A tryptophan on a strand near the N-terminus marks the binding site of the target, a DUF7253 domain-containing protein. Around it, strands and loops present aromatic, aliphatic and charged side chains to a helical minibinder of 74 residues. None of these binders was made or assayed; all structures and binding effects are predictions.

Target sequence: MAKFWGKFGFVETAETVPGVWTDVETERDYTGDLLRNSARWEAEDKTNGDIVVNNHISVVMDDWISDPEHLSALRWVKFGNAHTKWAVTSVTMDWPRVTINLGGEYKR

Starting binder: SNNFDFEKHSALFEKYESRVISLMRSGMSSRSIAKILLQMMEEEEDDDIFFVLFELLMDILALVKREAEEEQNQ

This is the structural model for those sequences.
């Protein structure tokens, strides 16, 4: 496992003014582990040499993500100081850790 | 060992980002830069350097995808 540092983005719908519901975004910093074979050059004969990324991030559950409501609101991950949001496709609980899988770029 | 060294990351990121920018300015394609980063990651034993390379790779892959979409829209 390699090191990981990044931001987890959470989205919840809240009534910001009476009768108006909007998405409220929050970000929290996490450190953990990145699977070293998360990115590799896949066989070129399948998709003309596309790079395949299977991002598997593992972090120790803190009080925030131990709450199922917060964990279910997790939508994106940013790596380090990068601004690109990567969409969370699945979350697996493996106490005391959680494993997060990413897909393509997050679209609102 | 799971403690993240932010000062080391910052120094390493500046070093490797400068190299990537230099490659881009030399005219190297984003796709070729991604291949170089993957090769470096495969050989890298230092976990802090590995994450920096991965971080840069993810930024480059986002760029590769945007460039491909722009070509298809022309």
């Amino acid at each position: 496992m390699a090191k990981f540092w990044g931001k987890f983005g959470f989205v919840e719908t809240a009534e910001t003014v009476p009768g108006v519901w909007t998405d409220v975004e929050t970000e929290r910093d996490y450190t953990g582990d990145l699977l070293r074979n998360s990115a590799r050059w896949e066989a070129e004969d399948k998709t003309n040499g596309d790079i395949v990324v299977n991002n598997h991030i593992s972090v120790v559950m803190d009080d925030w993500i131990s709450d199922p409501e917060h964990l279910s609101a997790l939508r994106w991950v940013k790596f380090g100081n990068a601004h690109t949001k990567w969409a969370v496709t699945s979350v697996t609980m493996d106490w005391p850790r959680v494993t997060i899988n990413l897909g393509g770029e997050y679209k609102r | 060992s799971n403690n993240f060294d932010f000062e080391k990351h910052s120094a390493l990121f500046e070093k490797y980002e400068s190299r990537v920018i230099s490659l881009m300015r030399s005219g190297m394609s984003s796709r070729s830069i991604a291949k170089i980063l993957l090769q470096m990651m495969e050989e890298e034993e230092d976990d802090d350097i590995f994450f920096v390379l991965f971080e840069l790779l993810m930024d480059i892959l986002a760029l590769v995808k945007r460039e491909a979409e722009e070509e298809q829209n022309q």

Each variant is built from, and compared with, the best design so far.

Swapping K35L and A62Q together is computed to be strongly unfavorable. On helix 2, leucine still lies against target W41. On helix 3, glutamine replaces alanine's close fit against target T84 and W86 with a hydrogen bond to T84. Salt bridges from binder R31 to target D50 and binder R66 to target E105 also vanish. Neither swap can be blamed alone.

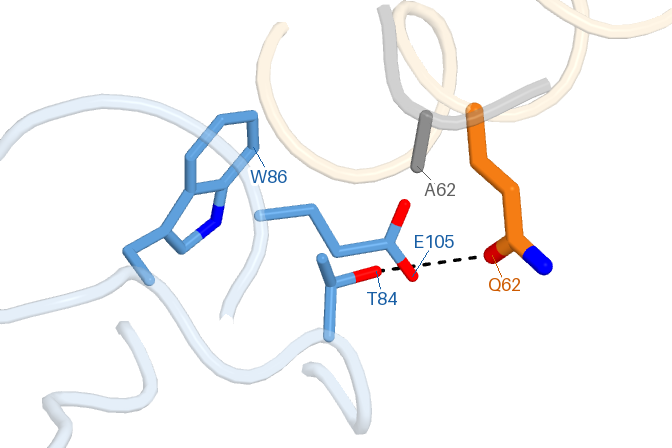
A62Q, with the old side chain in gray, the new in orange, and target T84, W86 and E105 in blue. These views use one predicted model apiece and draw its polar contacts as dashes; a bond that most other predictions lack is treated as absent in the text.

F51V is also computed to be strongly unfavorable. This helix 3 phenylalanine nestles among target K3, F4, W5, F79 and G80, whereas valine reaches only target A2, and binder D48 loses its salt bridge to target K3. Valine is probably too short to fill the space.

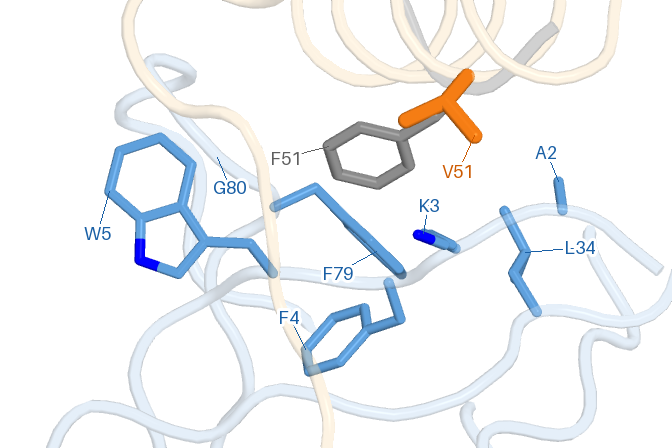
F51V near target A2, K3, F4, W5 and F79.

For F51H, the computed effect is again highly unfavorable. Histidine keeps target F4 and W5 and hydrogen-bonds to the W5 backbone, but gives up target K3, F79 and G80. A smaller, polar ring seems a poor substitute for a broad hydrophobic one.

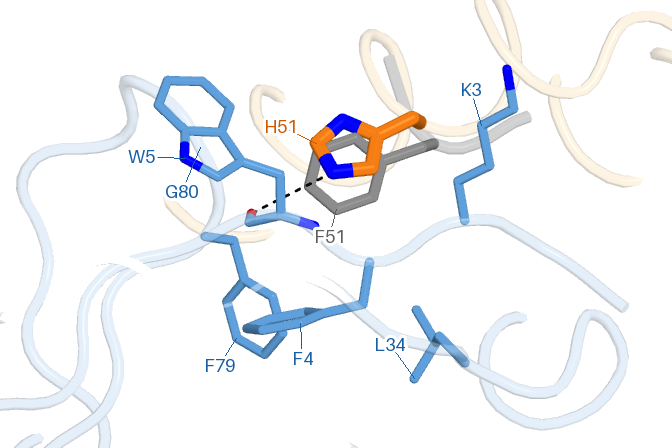
F51H near target F4, W5, F79 and G80.

The pair F54Y and L61V, both on helix 3, is computed to be favorable. Tyrosine keeps the ring against target L34 and F79 while hydrogen-bonding to target N55, which phenylalanine merely touched. Valine retains target I51 and adds V53 and W86. Either gain could outweigh the loss of binder R31's salt bridge, and both swaps are carried forward.

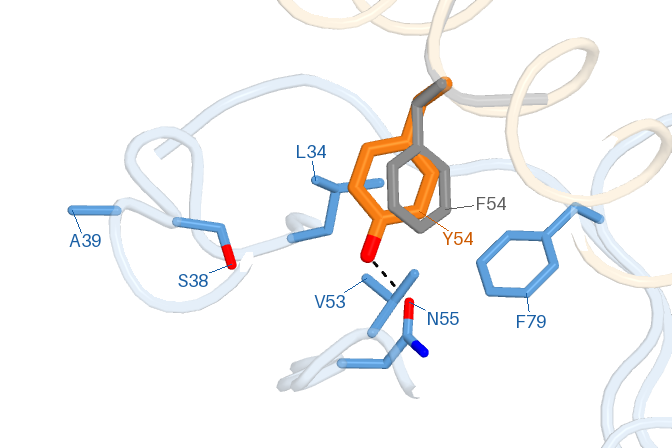
F54Y beside target L34, N55 and F79.

Combining F6R with F50V is computed to be very unfavorable. Binder F6 on helix 1 had covered target W5, and binder F50 on helix 3 had rested on target A2 and R36. The variant cannot be placed reliably on the target, so there are no new contacts to interpret.

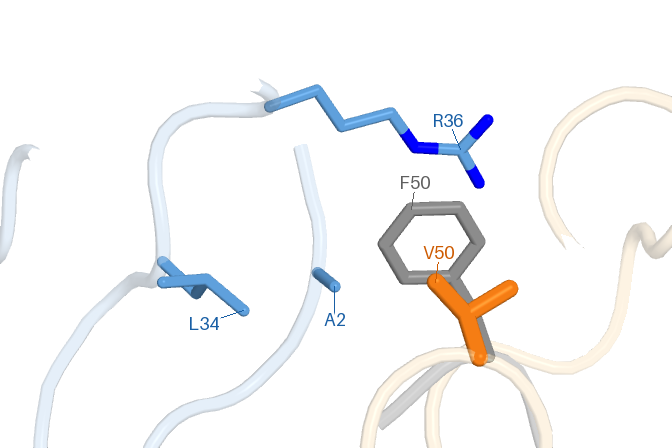
F50V with target A2, L34 and R36.

S10R is computed to be neutral and is not kept. Neither serine nor arginine makes a lasting contact with the target from this helix 1 position.

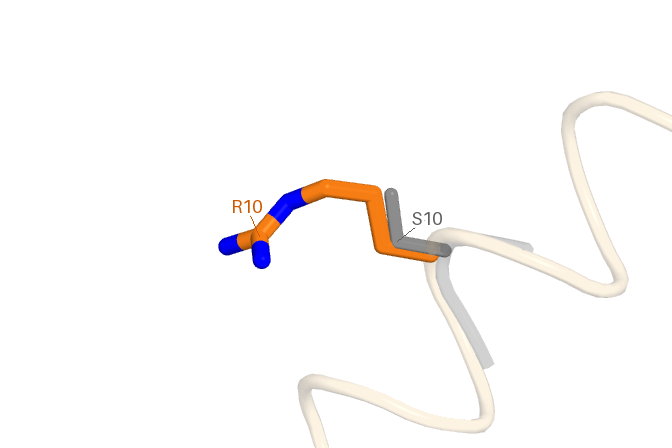
S10R, with no target residue near enough to draw.

A variant carrying V61I and A62Y is computed to be unfavorable. Isoleucine holds target I51 and W86 but loses V53, while tyrosine meets target T84 and E105 in place of W86. Added bulk may fit this end of helix 3 poorly, though the two effects cannot be separated.

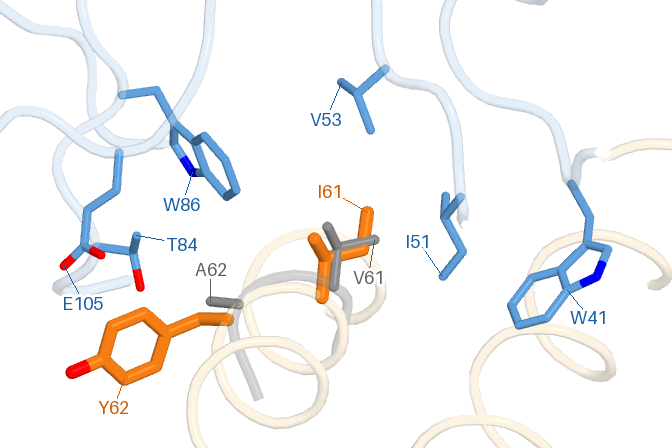
V61I and A62Y among target I51, V53, T84, W86 and E105.

The computed effect of F50D is roughly neutral, and phenylalanine stays. Aspartate abandons target A2 and R36, while binder F13 gains target N81 and A82, perhaps in compensation. The ring at position 50 thus appears dispensable, which casts suspicion on F6R in the earlier pair without proving it responsible.

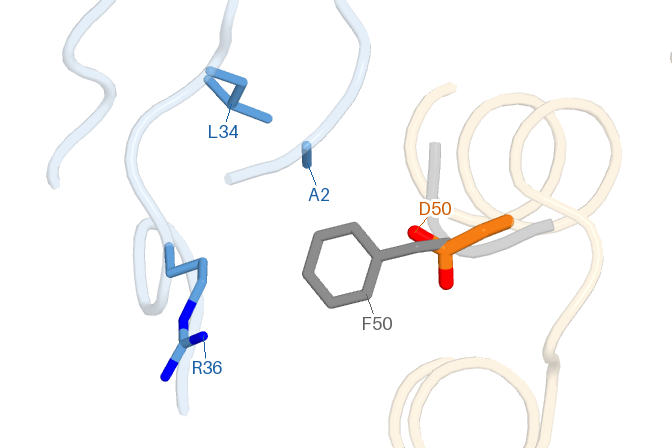
F50D with target A2, L34 and R36.

H9F, on helix 1, is computed to be unfavorable. Phenylalanine touches target W5 as histidine did, but binder F4 slips from target F4 and T31. The larger, nonpolar ring may disturb its neighbors without adding a contact of its own.

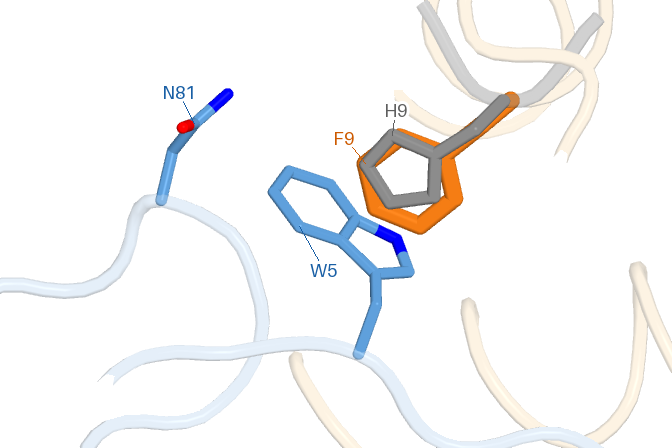
H9F beside target W5 and N81.

Together, F4I and L57I are computed to be unfavorable. In the binder's N-terminal loop, phenylalanine had spanned target K3, F4, W5 and T31, of which isoleucine keeps only W5. Position 57 on helix 3 has no stable target contact either way. The missing ring is the likelier cause, although L57I could affect the helix itself.

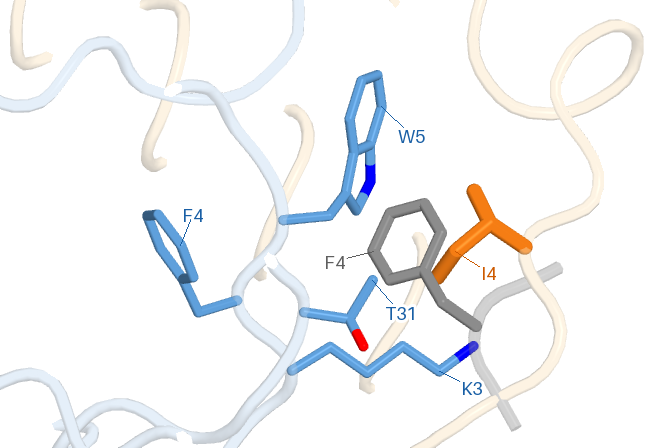
F4I against target K3, F4, W5 and T31.

H9N is computed to be favorable and joins the best design so far. Asparagine preserves the contact with target W5 and adds a hydrogen bond to target N81. Binder F13 and E55 also make new contacts with N81, and binder D59 reaches target A82. A compact amide apparently suits this polar loop better than either ring.

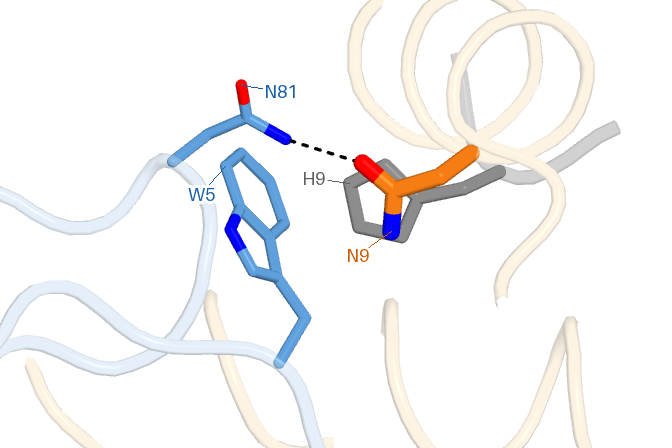
H9N beside target W5 and N81.

With F6A, the computed change is strongly unfavorable. Alanine cannot reach target W5 as the ring did, binder F4 leaves target K3 and F4, and binder N9 loses its hydrogen bond to target N81. The phenylalanine probably both covers the tryptophan and steadies neighboring binder side chains.

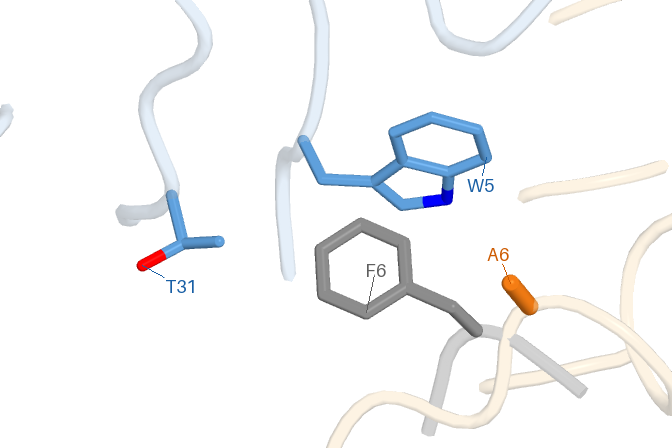
F6A near target W5 and T31.

R31L paired with E55Y is computed to be highly unfavorable. On helix 2, arginine's hydrogen bond to the target G49 backbone gives way to a glancing leucine contact with target I51. On helix 3, tyrosine drops glutamate's hydrogen bonds to target N81 and bonds instead to the backbone of target K3 and W5. The binder shifts, and its N9 also loses the bond to N81, so the new contacts may come at the expense of the existing network.

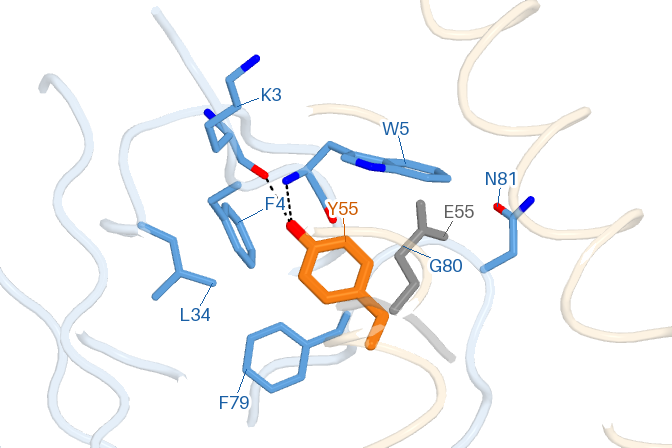
E55Y among target K3, W5, F79, G80 and N81.

E55L alone is likewise computed to be strongly unfavorable. Leucine leans on target F79 rather than G80 and cannot hydrogen-bond to the backbone or side chain of target N81. Binder N9 also parts from target W5. This suggests that position 55 needs a polar partner for the loop.

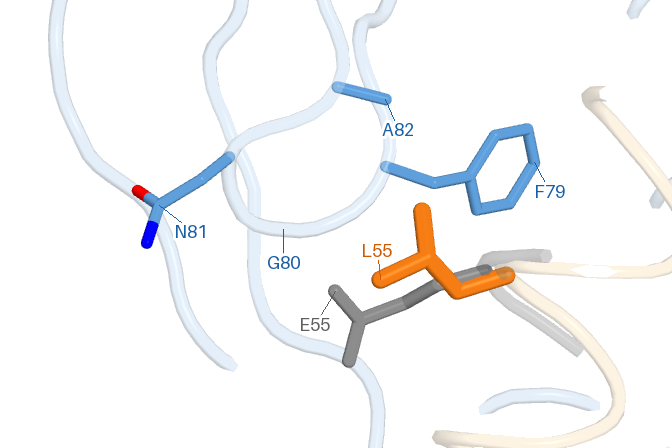
E55L beside target F79, G80 and N81.

The swaps L38E and Y54H are computed to be very unfavorable in combination. Leucine on helix 2 had stretched across target A39, R40 and W41; glutamate keeps only W41, albeit with a hydrogen bond. Histidine retains tyrosine's contacts except target S38. Binder A34 and K35 also lose target I51 and W41, respectively, so poorer hydrophobic contact along helix 2 is a plausible cause, though neither swap is isolated.

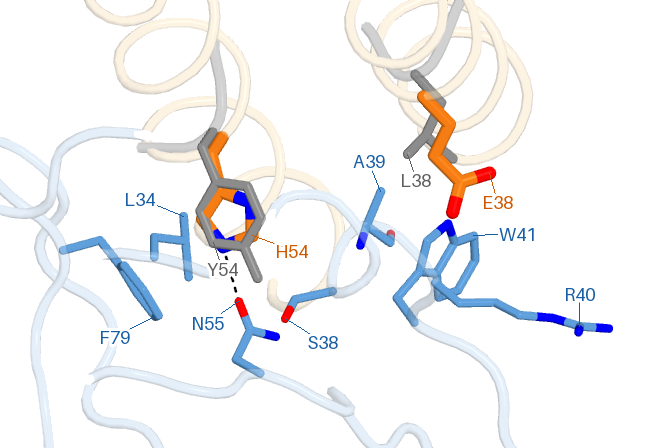
Y54H and L38E with target L34, A39, R40, W41, N55 and F79.

E45Q is computed to make little difference and is left out. Charged or neutral, this binder loop residue only grazes target R36.

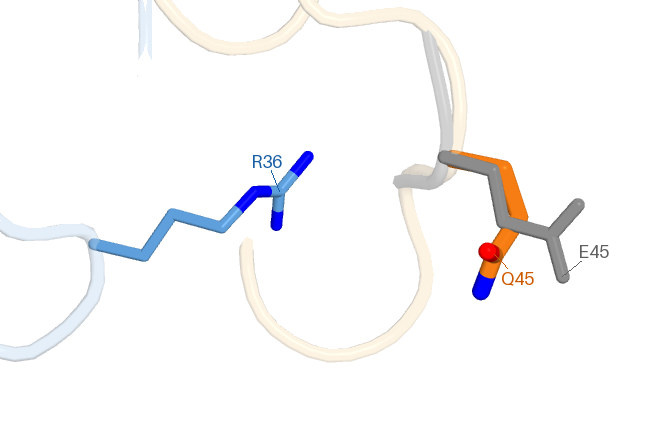
E45Q near target R36.

For A34E with A62S, the computed outcome is strongly unfavorable. Binder A34 on helix 2 had sat against target I51, and binder A62 against target T84 and W86. The binder now docks differently, with glutamate hydrogen-bonding to target T84 and W86 and serine just brushing target N81. Small nonpolar side chains may be needed at one or both positions to preserve the original fit.

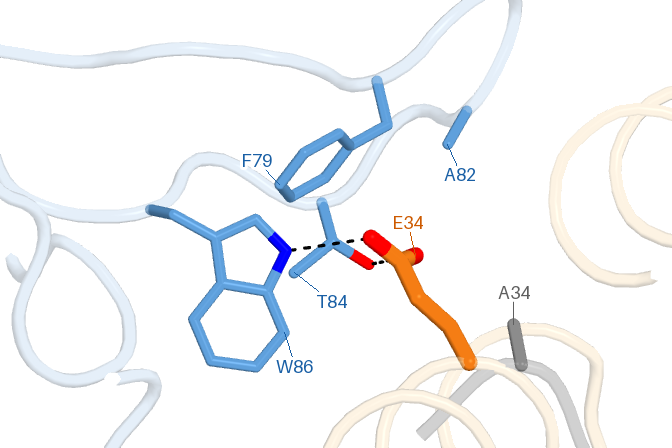
A34E near target T84 and W86, with the old binder superimposed on the new pose.

The best design overall carries H9N, F54Y and L61V. It is computed to be far more favorable than the start, and its interface is predicted with confidence.

Final binder: SNNFDFEKNSALFEKYESRVISLMRSGMSSRSIAKILLQMMEEEEDDDIFFVLYELLMDIVALVKREAEEEQNQ

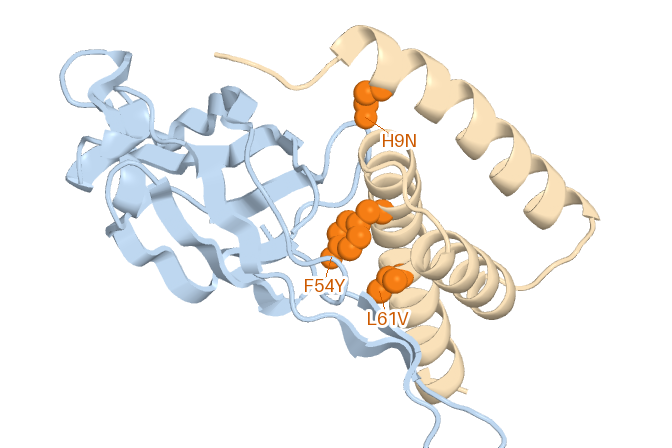
The final complex, with the target in pale blue, the binder in pale orange, and side chains that differ from the start as orange spheres.

Against this target, the predictions favor aromatic cover around target W5, supplied by phenylalanines at binder positions 6 and 51 and probably 4. Beside that cluster, they favor hydrogen bonds to target N81 from binder N9 and E55. Across the strands, binder Y54 and V61 are preferred as a pair, one offering a ring and a hydroxyl near target F79 and N55, the other a compact hydrophobic group at target I51 and V53. Binder M58, never varied, lies between them, and binder D47, D48 and R66 add salt bridges. Positions 10, 45 and 50 tolerate the swaps tried singly there.

The predictions argue against shrinking the phenylalanines around target W5 or placing hydrophobic residues at binder positions 9 and 55. On the weaker evidence of paired swaps, they also favor keeping leucine at 38 and alanine at 34 and 62, and avoiding added charge, polarity or bulk at those positions.